# Design review: a nanobody against a DUF4145 domain-containing protein

The target, a DUF4145 domain-containing protein from Pseudomonadota: MSPDVFIDDFKLTETTEELHAILGRCIIIATRFDNLCDHGSKFIKIRKAREKLSDDEFAALTTSLFDKYPNLNNNINFLPVGQTAQDALHAAREARNEVAHSLSIGMIGCLDIRIDESAFKQQVPSLITRIATGDYLISTIISLLNKEAVPNYTENDYKRKITEE

The starting nanobody (VHH): QLQLVESGGGLVQAGGSMRLSCAASRNIYHYAMGWHRQAPGKQRELVAKILFDYTKYADSVKGRFTISRDNTKNTVYLQMNSLKVEDTAVYYCAAFTGLRDEEYWGQGTQVTVSS

Predicted complex (target, then binder):
């Protein structure tokens, strides 16, 4: 398999720049969603352990928790939230998993298949929106867990801002 | 304490449509809201639920029922189309907090679908 066919998807053309920008937005929101779910899970673990640990033990626990590779499924399942919230977060996780599939469209078995521009532009903005629903939800959950003010903007306002550009 | 009051039930012919309403006594934007139903002699079952834009429906009602909400009126709706005799039940509105085990239920409204 020659890598020079794969390199064509990296050439700076009007078409590839547009596709790369859409992909960049998708990766940003997917990464944010993953990180928020991971921090929410770790925050709960730390709160449960804080009363029983010395300052040194607490620092070691904190370091250990943030050195682990995150597992989004396990992080969501650990959150102390009702089933409807769990289901909504897992729906966003499924969309986030589809990001890697959309990025790999045509790469099954070889590297010389190009991104299908039409399918990409049709599918990926929908993934951004689906992940954004979960991202808004986890942000709200974290605010409630911290006894802080929930977002003063609606989910629709949030989704409109991240999809307009 | 959150209070939920259902309305809109009644008698309808098979194939007909009906909209149930659930008025809440306070802001419900951050609540997981849902409709459940209980037919005579059967266990209560989930019909539809909503949290922000996330919705889920029982398989038996997909494509026929639509849950929605109007946060300015603190109201959740269940639009029921293409009604079947099997849809006959008492319909309950429910609210769940996302972080607590607290549940709130309405009194129920009877829906009767005649052939």
């Amino acid at each position: 398999m020659s890598p020079d066919v794969f390199i064509d998807d990296f050439k700076l053309t009007e078409t590839t720049e547009e596709l790369h920008a859409i992909l960049g937005r998708c990766i940003i929101i997917a990464t944010r969603f993953d990180n928020l779910c991971d921090h929410g899970s770790k925050f709960i673990k730390i709160r449960k352990a804080r009363e029983k640990l010395s300052d040194d033990e607490f620092a070691a626990l904190t370091t250990s928790l943030f050195d682990k590779y995150p597992n989004l499924n396990n992080n969501i399942n650990f959150l102390p939230v009702g089933q409807t919230a769990q289901d909504a977060l897992h729906a966003a996780r499924e969309a986030r998993n589809e990001v890697a599939h959309s990025l790999s469209i045509g790469m099954i078995g070889c590297l010389d298949i190009r991104i299908d521009e039409s399918a990409f532009k049709q599918q990926v903005p929908s993934l951004i929106t689906r992940i954004a629903t979960g991202d808004y939800l986890i942000s709200t959950i974290i605010s409630l867990l911290n006894k802080e003010a929930v977002p003063n903007y609606t989910e629709n306002d949030y989704k409109r801002k991240i999809t307009e550009e | 304490q959150l209070q939920l009051v259902e309305s809109g039930g009644g008698l309808v012919q098979a194939g007909g449509s009906m909209r149930l309403s659930c008025a809440a006594s306070r802001n419900i934007y951050h609540y997981a809201m849902g409709w459940h139903r209980q037919a005579p002699g059967k266990q209560r079952e989930l019909v539809a639920k909503i949290l922000f834009d996330y919705t889920k429906y029982a398989d038996s009602v997909k494509g026929r029922f639509t849950i929605s909400r109007d946060n300015t009126k603190n109201t959740v709706y269940l639009q029921m189309n293409s009604l079947k005799v099997e849809d006959t039940a008492v319909y309950y509105c429910a609210a769940f907090t996302g972080l607590r085990d607290e549940e709130y239920w309405g009194q129920g409204t009877q829906v009767t679908v005649s052939s």

The site is largely helical. On one side, the target's Pro80–Gly82 loop leads into a helix carrying Thr84, Asp87, Ala88 and Ala91. On the other lie its hydrophobic Tyr136, Leu137, Ile141, Leu144 and Leu145, followed by a loop and the charged Glu155 and Lys159.

Residues are numbered sequentially along each chain, not by an antibody scheme. All structures and outcomes here are computed predictions, plausible but untested by experiment. Each step mutates the running best, which is initially the starting nanobody.

## CDR2 and the charged patch

The first step is D53S. The binder's Asp53 forms a salt bridge with target Lys159, but also rests against the like-charged Glu155, to which its backbone hydrogen-bonds. The variant comes out ahead in the prediction and becomes the running best. Ser53 keeps the backbone bond and adds hydrogen bonds to Glu155 and Lys159. Relief of charge repulsion probably outweighs the lost salt bridge.

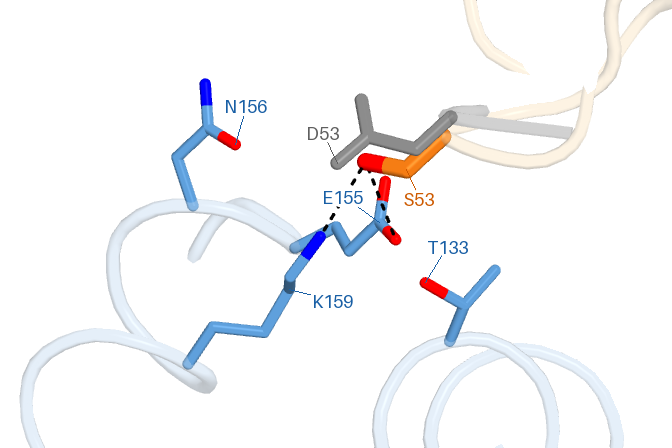
D53S, with the old side chain in gray, the new one in orange, and target residues including Glu155 and Lys159 in blue. Here and below, any dashes link polar atoms that lie close in one sampled model; some don't hold up in repeat predictions, and the text doesn't count them.

L51V+S53H changes that serine along with the binder's Leu51, which lies against target Thr84, Ala85 and Leu137. Predicted affinity is much lower, and no reliable binding arrangement emerges. Valine may fall short of the surface leucine covers, or histidine may crowd the charged patch; the two effects cannot be separated.

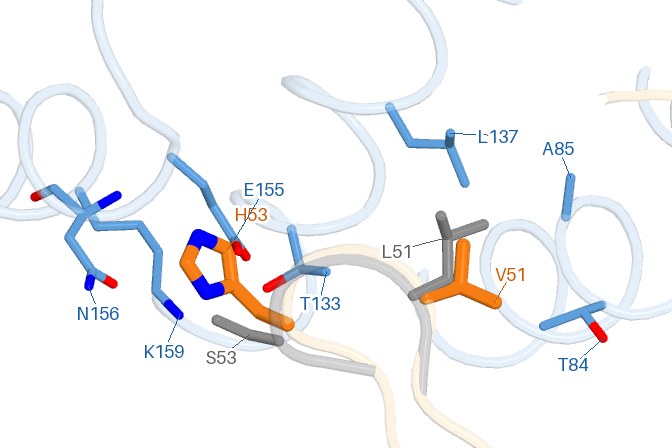
L51V+S53H laid onto the earlier design's pose, near target Thr84, Leu137, Glu155 and Lys159.

## CDR1 and CDR2 across the helices

Y29G removes a CDR1 ring that touches target Tyr136 and Thr154 and hydrogen-bonds to Tyr136 and the Glu155 backbone. The mutation is expected to hurt. Gly29 makes no lasting contact with the target, so the likely cost is lost packing and hydrogen bonding, perhaps with a floppier loop.

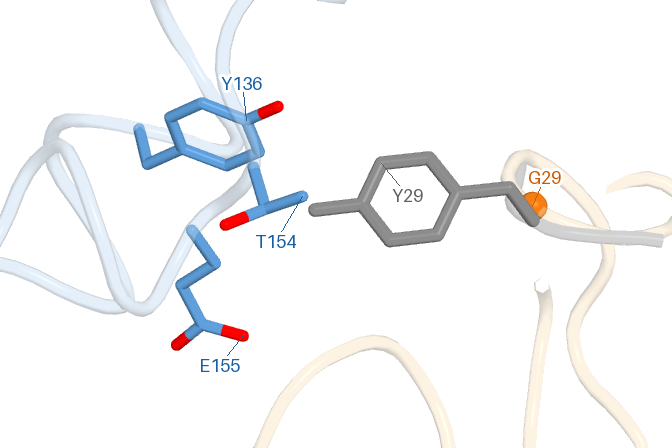
Y29G beside target Tyr136, Thr154 and Glu155.

Y54Q replaces the CDR2 tyrosine that lies across target Thr84, Asp87, Ala88 and Ala91. This variant falls far behind in the prediction and cannot be placed on the target with confidence. The small alanines probably leave a shallow surface that a broad ring covers better than a flexible, polar chain.

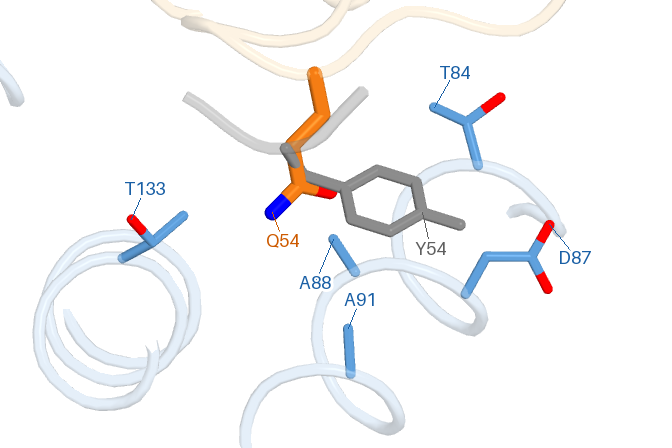
Y54Q at target Thr84, Asp87, Ala88 and Ala91.

Y29L+H30I alters neighbors in CDR1: Tyr29, at target Tyr136, Thr154 and Glu155, and His30, against target Val150. The pair is predicted to be damaging. Leu29 only grazes Val150, and Ile30 just reaches target Leu144. Elsewhere, binder Phe52 gains contact with target Thr140 and binder Ser53 a hydrogen bond to target Thr133, apparently too little to offset the loosened CDR1.

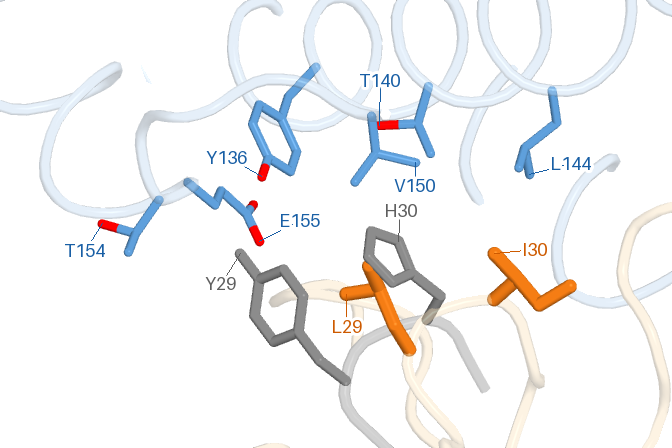
Y29L+H30I with target Tyr136, Leu144, Val150 and Thr154.

S53G takes away the binder hydroxyl that hydrogen-bonds to target Glu155 and Lys159. Predicted affinity is essentially unchanged, and the running best keeps serine. Gly53 retains only the backbone bond to Glu155. This suggests that the earlier gain owes more to removing aspartate than to serine's own hydrogen bonds.

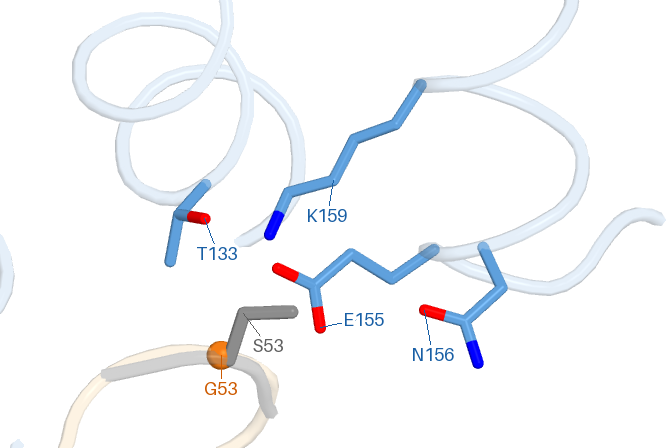
S53G near target Glu155, Asn156 and Lys159.

S53Y puts a large ring in place of the same serine, beside target Glu155 and Lys159. It is expected to hurt badly, and the model finds no dependable complex. Since serine and glycine both fit, lack of room is the likeliest explanation.

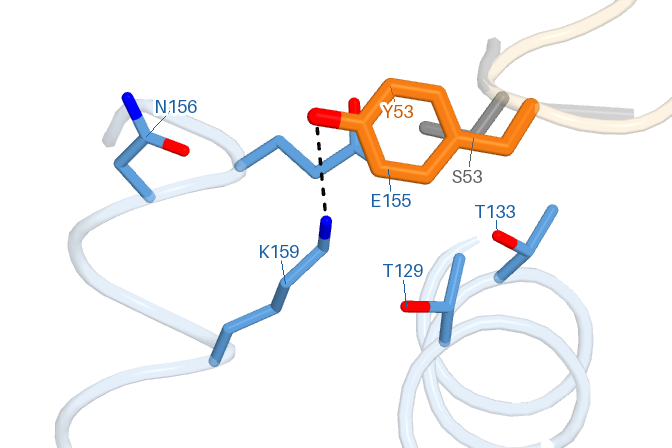
S53Y among target Thr129, Thr133, Glu155 and Lys159.

## The Thr84 helix and surrounding contacts

Y29L+Y54P exchanges the binder tyrosines that meet target Tyr136 and the Thr84 helix, respectively. The result comes out far behind in the prediction, with no trustworthy pose. Both aromatic surfaces are gone, and proline may also distort the CDR2 backbone.

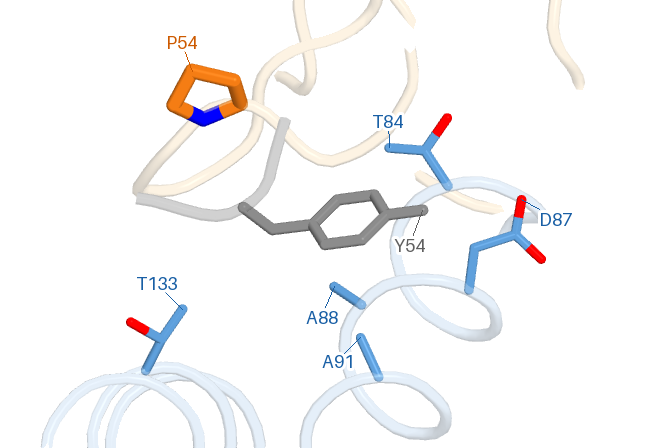
Y54P laid onto the earlier design's pose, by target Thr84, Asp87, Ala88 and Ala91.

Y54V+L99M changes the tyrosine on that helix together with CDR3's Leu99, which nestles against target Val81, Ile141 and Leu144. Predicted affinity drops steeply, and the new contacts cannot be assigned. Valine's short reach is a plausible cause, given Y54Q, but methionine may contribute.

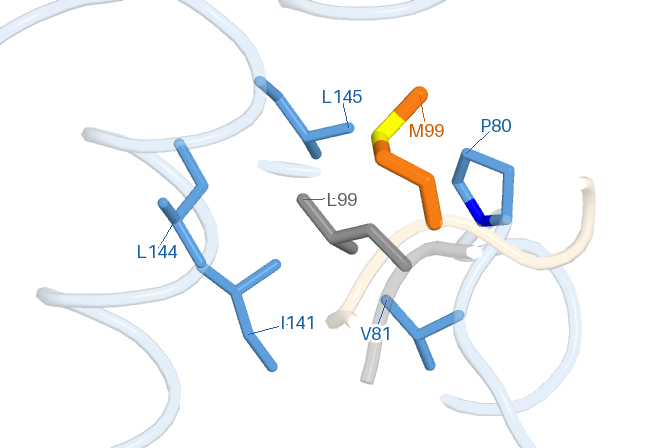
L99M near target Val81, Ile141, Leu144 and Leu145.

In Y29N+K49L, the binder exchanges its ring at target Tyr136 and also Lys49, which touches target Thr84 and forms a salt bridge with Asp87. The combination is predicted to be severely damaging, leaving the binding geometry uncertain. Leucine cannot pair with the aspartate, which may compound the loss of the ring, although K49L is not tested alone.

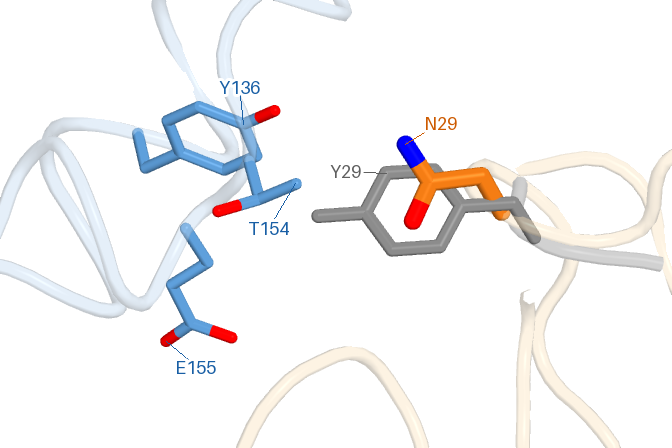
Y29N facing target Tyr136, Thr154 and Glu155.

Y54R places a positive charge where the binder's tyrosine covers target Thr84, Asp87, Ala88 and Ala91. Modelled affinity is far lower, and no convincing complex forms. Arginine could in principle pair with Asp87, but it seems a poor substitute for a ring over the alanines.

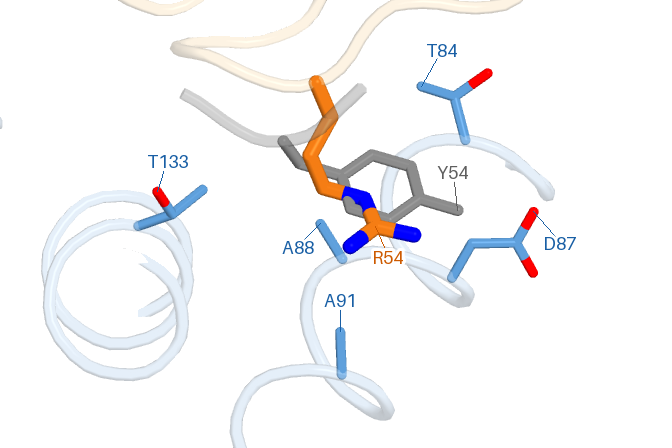
Y54R alongside target Thr84, Asp87, Ala88 and Ala91.

F52H swaps the CDR2 phenylalanine touching target Tyr136, Leu137 and Glu155 for a smaller, more polar ring. The mutation is predicted to be tolerated, with no clear gain, and is not carried forward. His52 contacts only Tyr136, which hints that ring-to-ring packing is this position's main contribution.

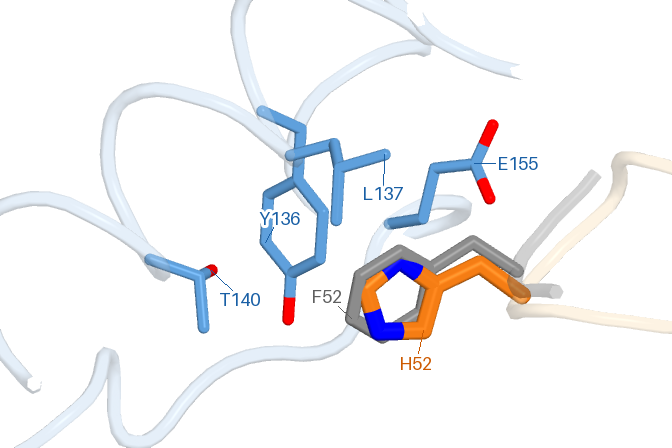
F52H with target Tyr136, Leu137, Thr140 and Glu155.

Y29L+Y54I substitutes aliphatic side chains for the binder tyrosines at target Tyr136 and the Thr84 helix. This step is expected to hurt greatly, and it yields no reliable placement. Hydrophobicity alone appears insufficient to replace both rings, with their flat shape and hydroxyl groups.

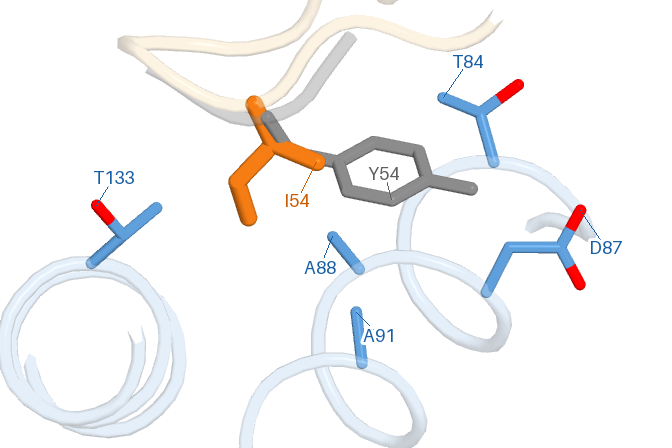
Y54I laid onto the earlier design's pose, with target Thr84, Asp87, Ala88 and Ala91.

A32D introduces an acid at the CDR1 alanine that sits against target Thr84. The variant ends up far behind in the prediction, without a well-defined pose. A carboxylate is larger than a methyl group and costly to strip of water, so it probably suits this close contact poorly.

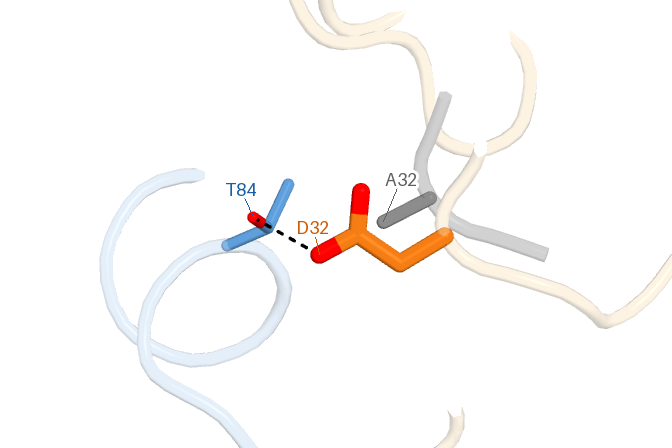
A32D next to target Thr84.

## CDR3 and CDR2 around the hydrophobic patch

F52Y+G98I adds a hydroxyl to the binder ring at target Tyr136, Leu137 and Glu155, and a side chain to CDR3's Gly98, whose backbone hydrogen-bonds to that of target Gly82. The pair is predicted to be strongly advantageous and becomes the running best, with D53S retained.

Tyr52 keeps phenylalanine's contacts. Ile98 preserves the backbone bond and now packs against target Leu137, Ile141 and Leu144. Binder Leu99 also picks up target Leu145, and binder Arg100 forms a backbone-to-backbone hydrogen bond with target Pro80. The new contacts suggest better burial of the hydrophobic patch, but neither mutation is tested alone, so the gain belongs to the pair.

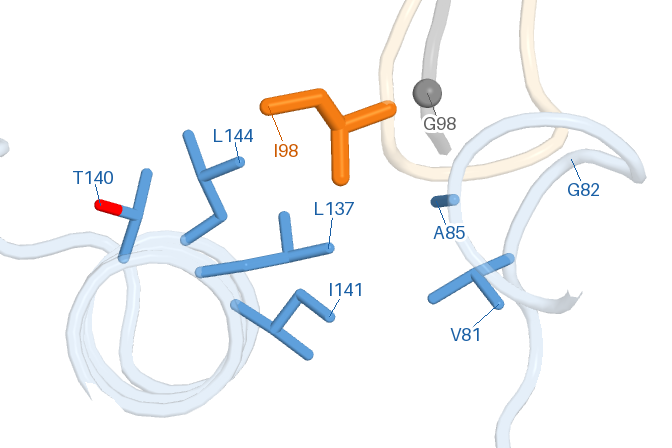
G98I with target Gly82, Leu137, Ile141 and Leu144.

Y54N+L99Y replaces the binder's ring on the Thr84 helix and its Leu99, now against target Leu144 and Leu145. Predicted affinity is much lower than for the new running best, and the complex is too uncertain to read. Asparagine probably covers the helix poorly, while tyrosine may be too bulky at position 99.

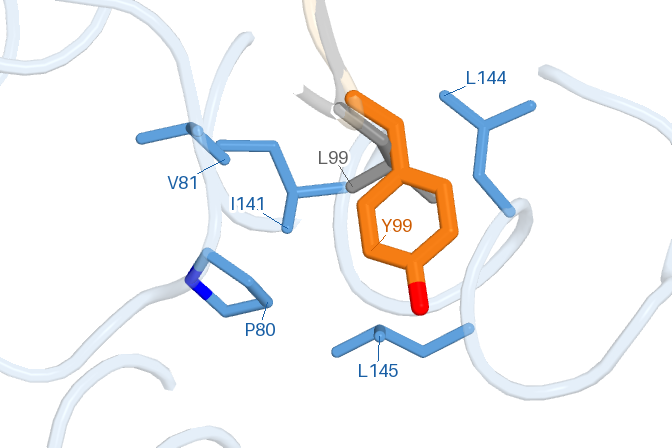
L99Y beside target Val81, Ile141, Leu144 and Leu145.

R100I changes the CDR3 arginine that touches target Val81 and hydrogen-bonds to the backbones of Pro80 and Val81. It comes out about level in the prediction, so arginine stays. Ile100 loses the bond to Val81, keeps the one to Pro80 and rests against both residues. The backbone interaction seems to matter more here than the charge.

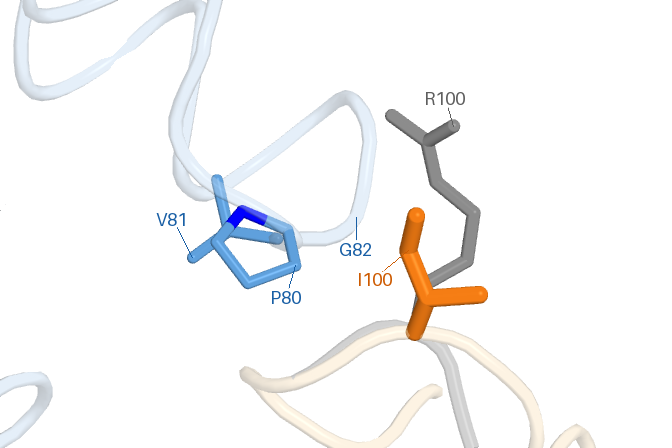
R100I at target Pro80, Val81 and Gly82.

Y54D+R100F alters that arginine at the target's Pro80 loop and the binder tyrosine spanning target Thr84 to Ala91. The pair is predicted to be damaging. Asp54 touches only target Ala88, while Phe100 keeps the backbone bond to Pro80 and lies against it; binder Leu99 also gains contact with Pro80. Reduced helix coverage and an acid near target Asp87 are plausible costs. The contacts do not explain why the loss is milder than in other variants at position 54.

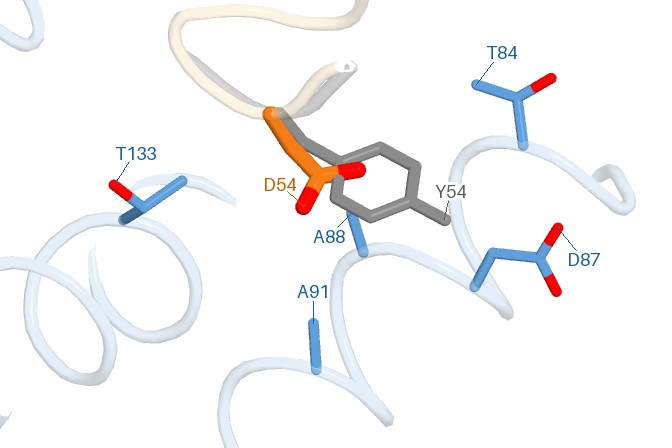
Y54D near target Thr84, Asp87, Ala88 and Ala91.

## The whole interface

The best design overall is D53S+F52Y+G98I. It comes out far ahead of the start in the prediction, with moderate confidence in the modelled interface.

Its sequence: QLQLVESGGGLVQAGGSMRLSCAASRNIYHYAMGWHRQAPGKQRELVAKILYSYTKYADSVKGRFTISRDNTKNTVYLQMNSLKVEDTAVYYCAAFTILRDEEYWGQGTQVTVSS

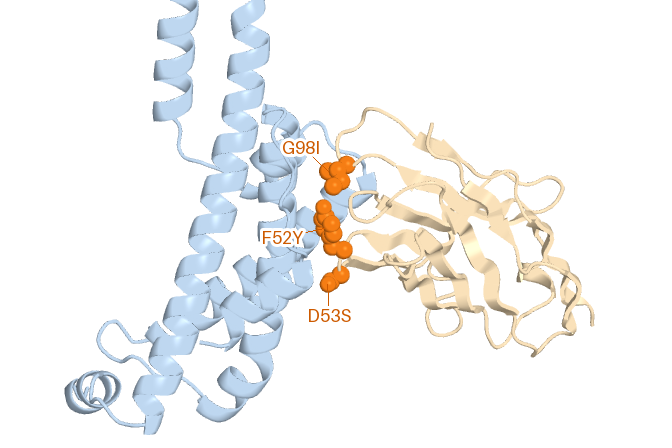
The final complex, with the target in pale blue, the binder in pale orange and the side chains that differ from the start as orange spheres.

The predictions favor a binder that covers the target's helices with aromatic rings. Tyr54 lies over the Thr84 helix and Tyr29 meets target Tyr136, and every variant lacking either falls behind. Position 52 appears more permissive among rings: histidine roughly matches phenylalanine, and the best design carries tyrosine.

In CDR3, the favored arrangement sets aliphatic Ile98 and Leu99 against target Leu137, Ile141, Leu144 and Leu145, with backbone hydrogen bonds from positions 98 and 100 to the target's Pro80–Gly82 loop. Position 100 accepts arginine or isoleucine. The binder's His30, Leu51 and salt-bridging Lys49 are sensible to keep, though their evidence comes only from paired mutations.

Finally, the predictions favor small, uncharged residues at binder positions 53 (serine or glycine) and 32 (alanine). They argue against an acid at either, a bulky ring at 53, and nonaromatic replacements for Tyr29 or Tyr54.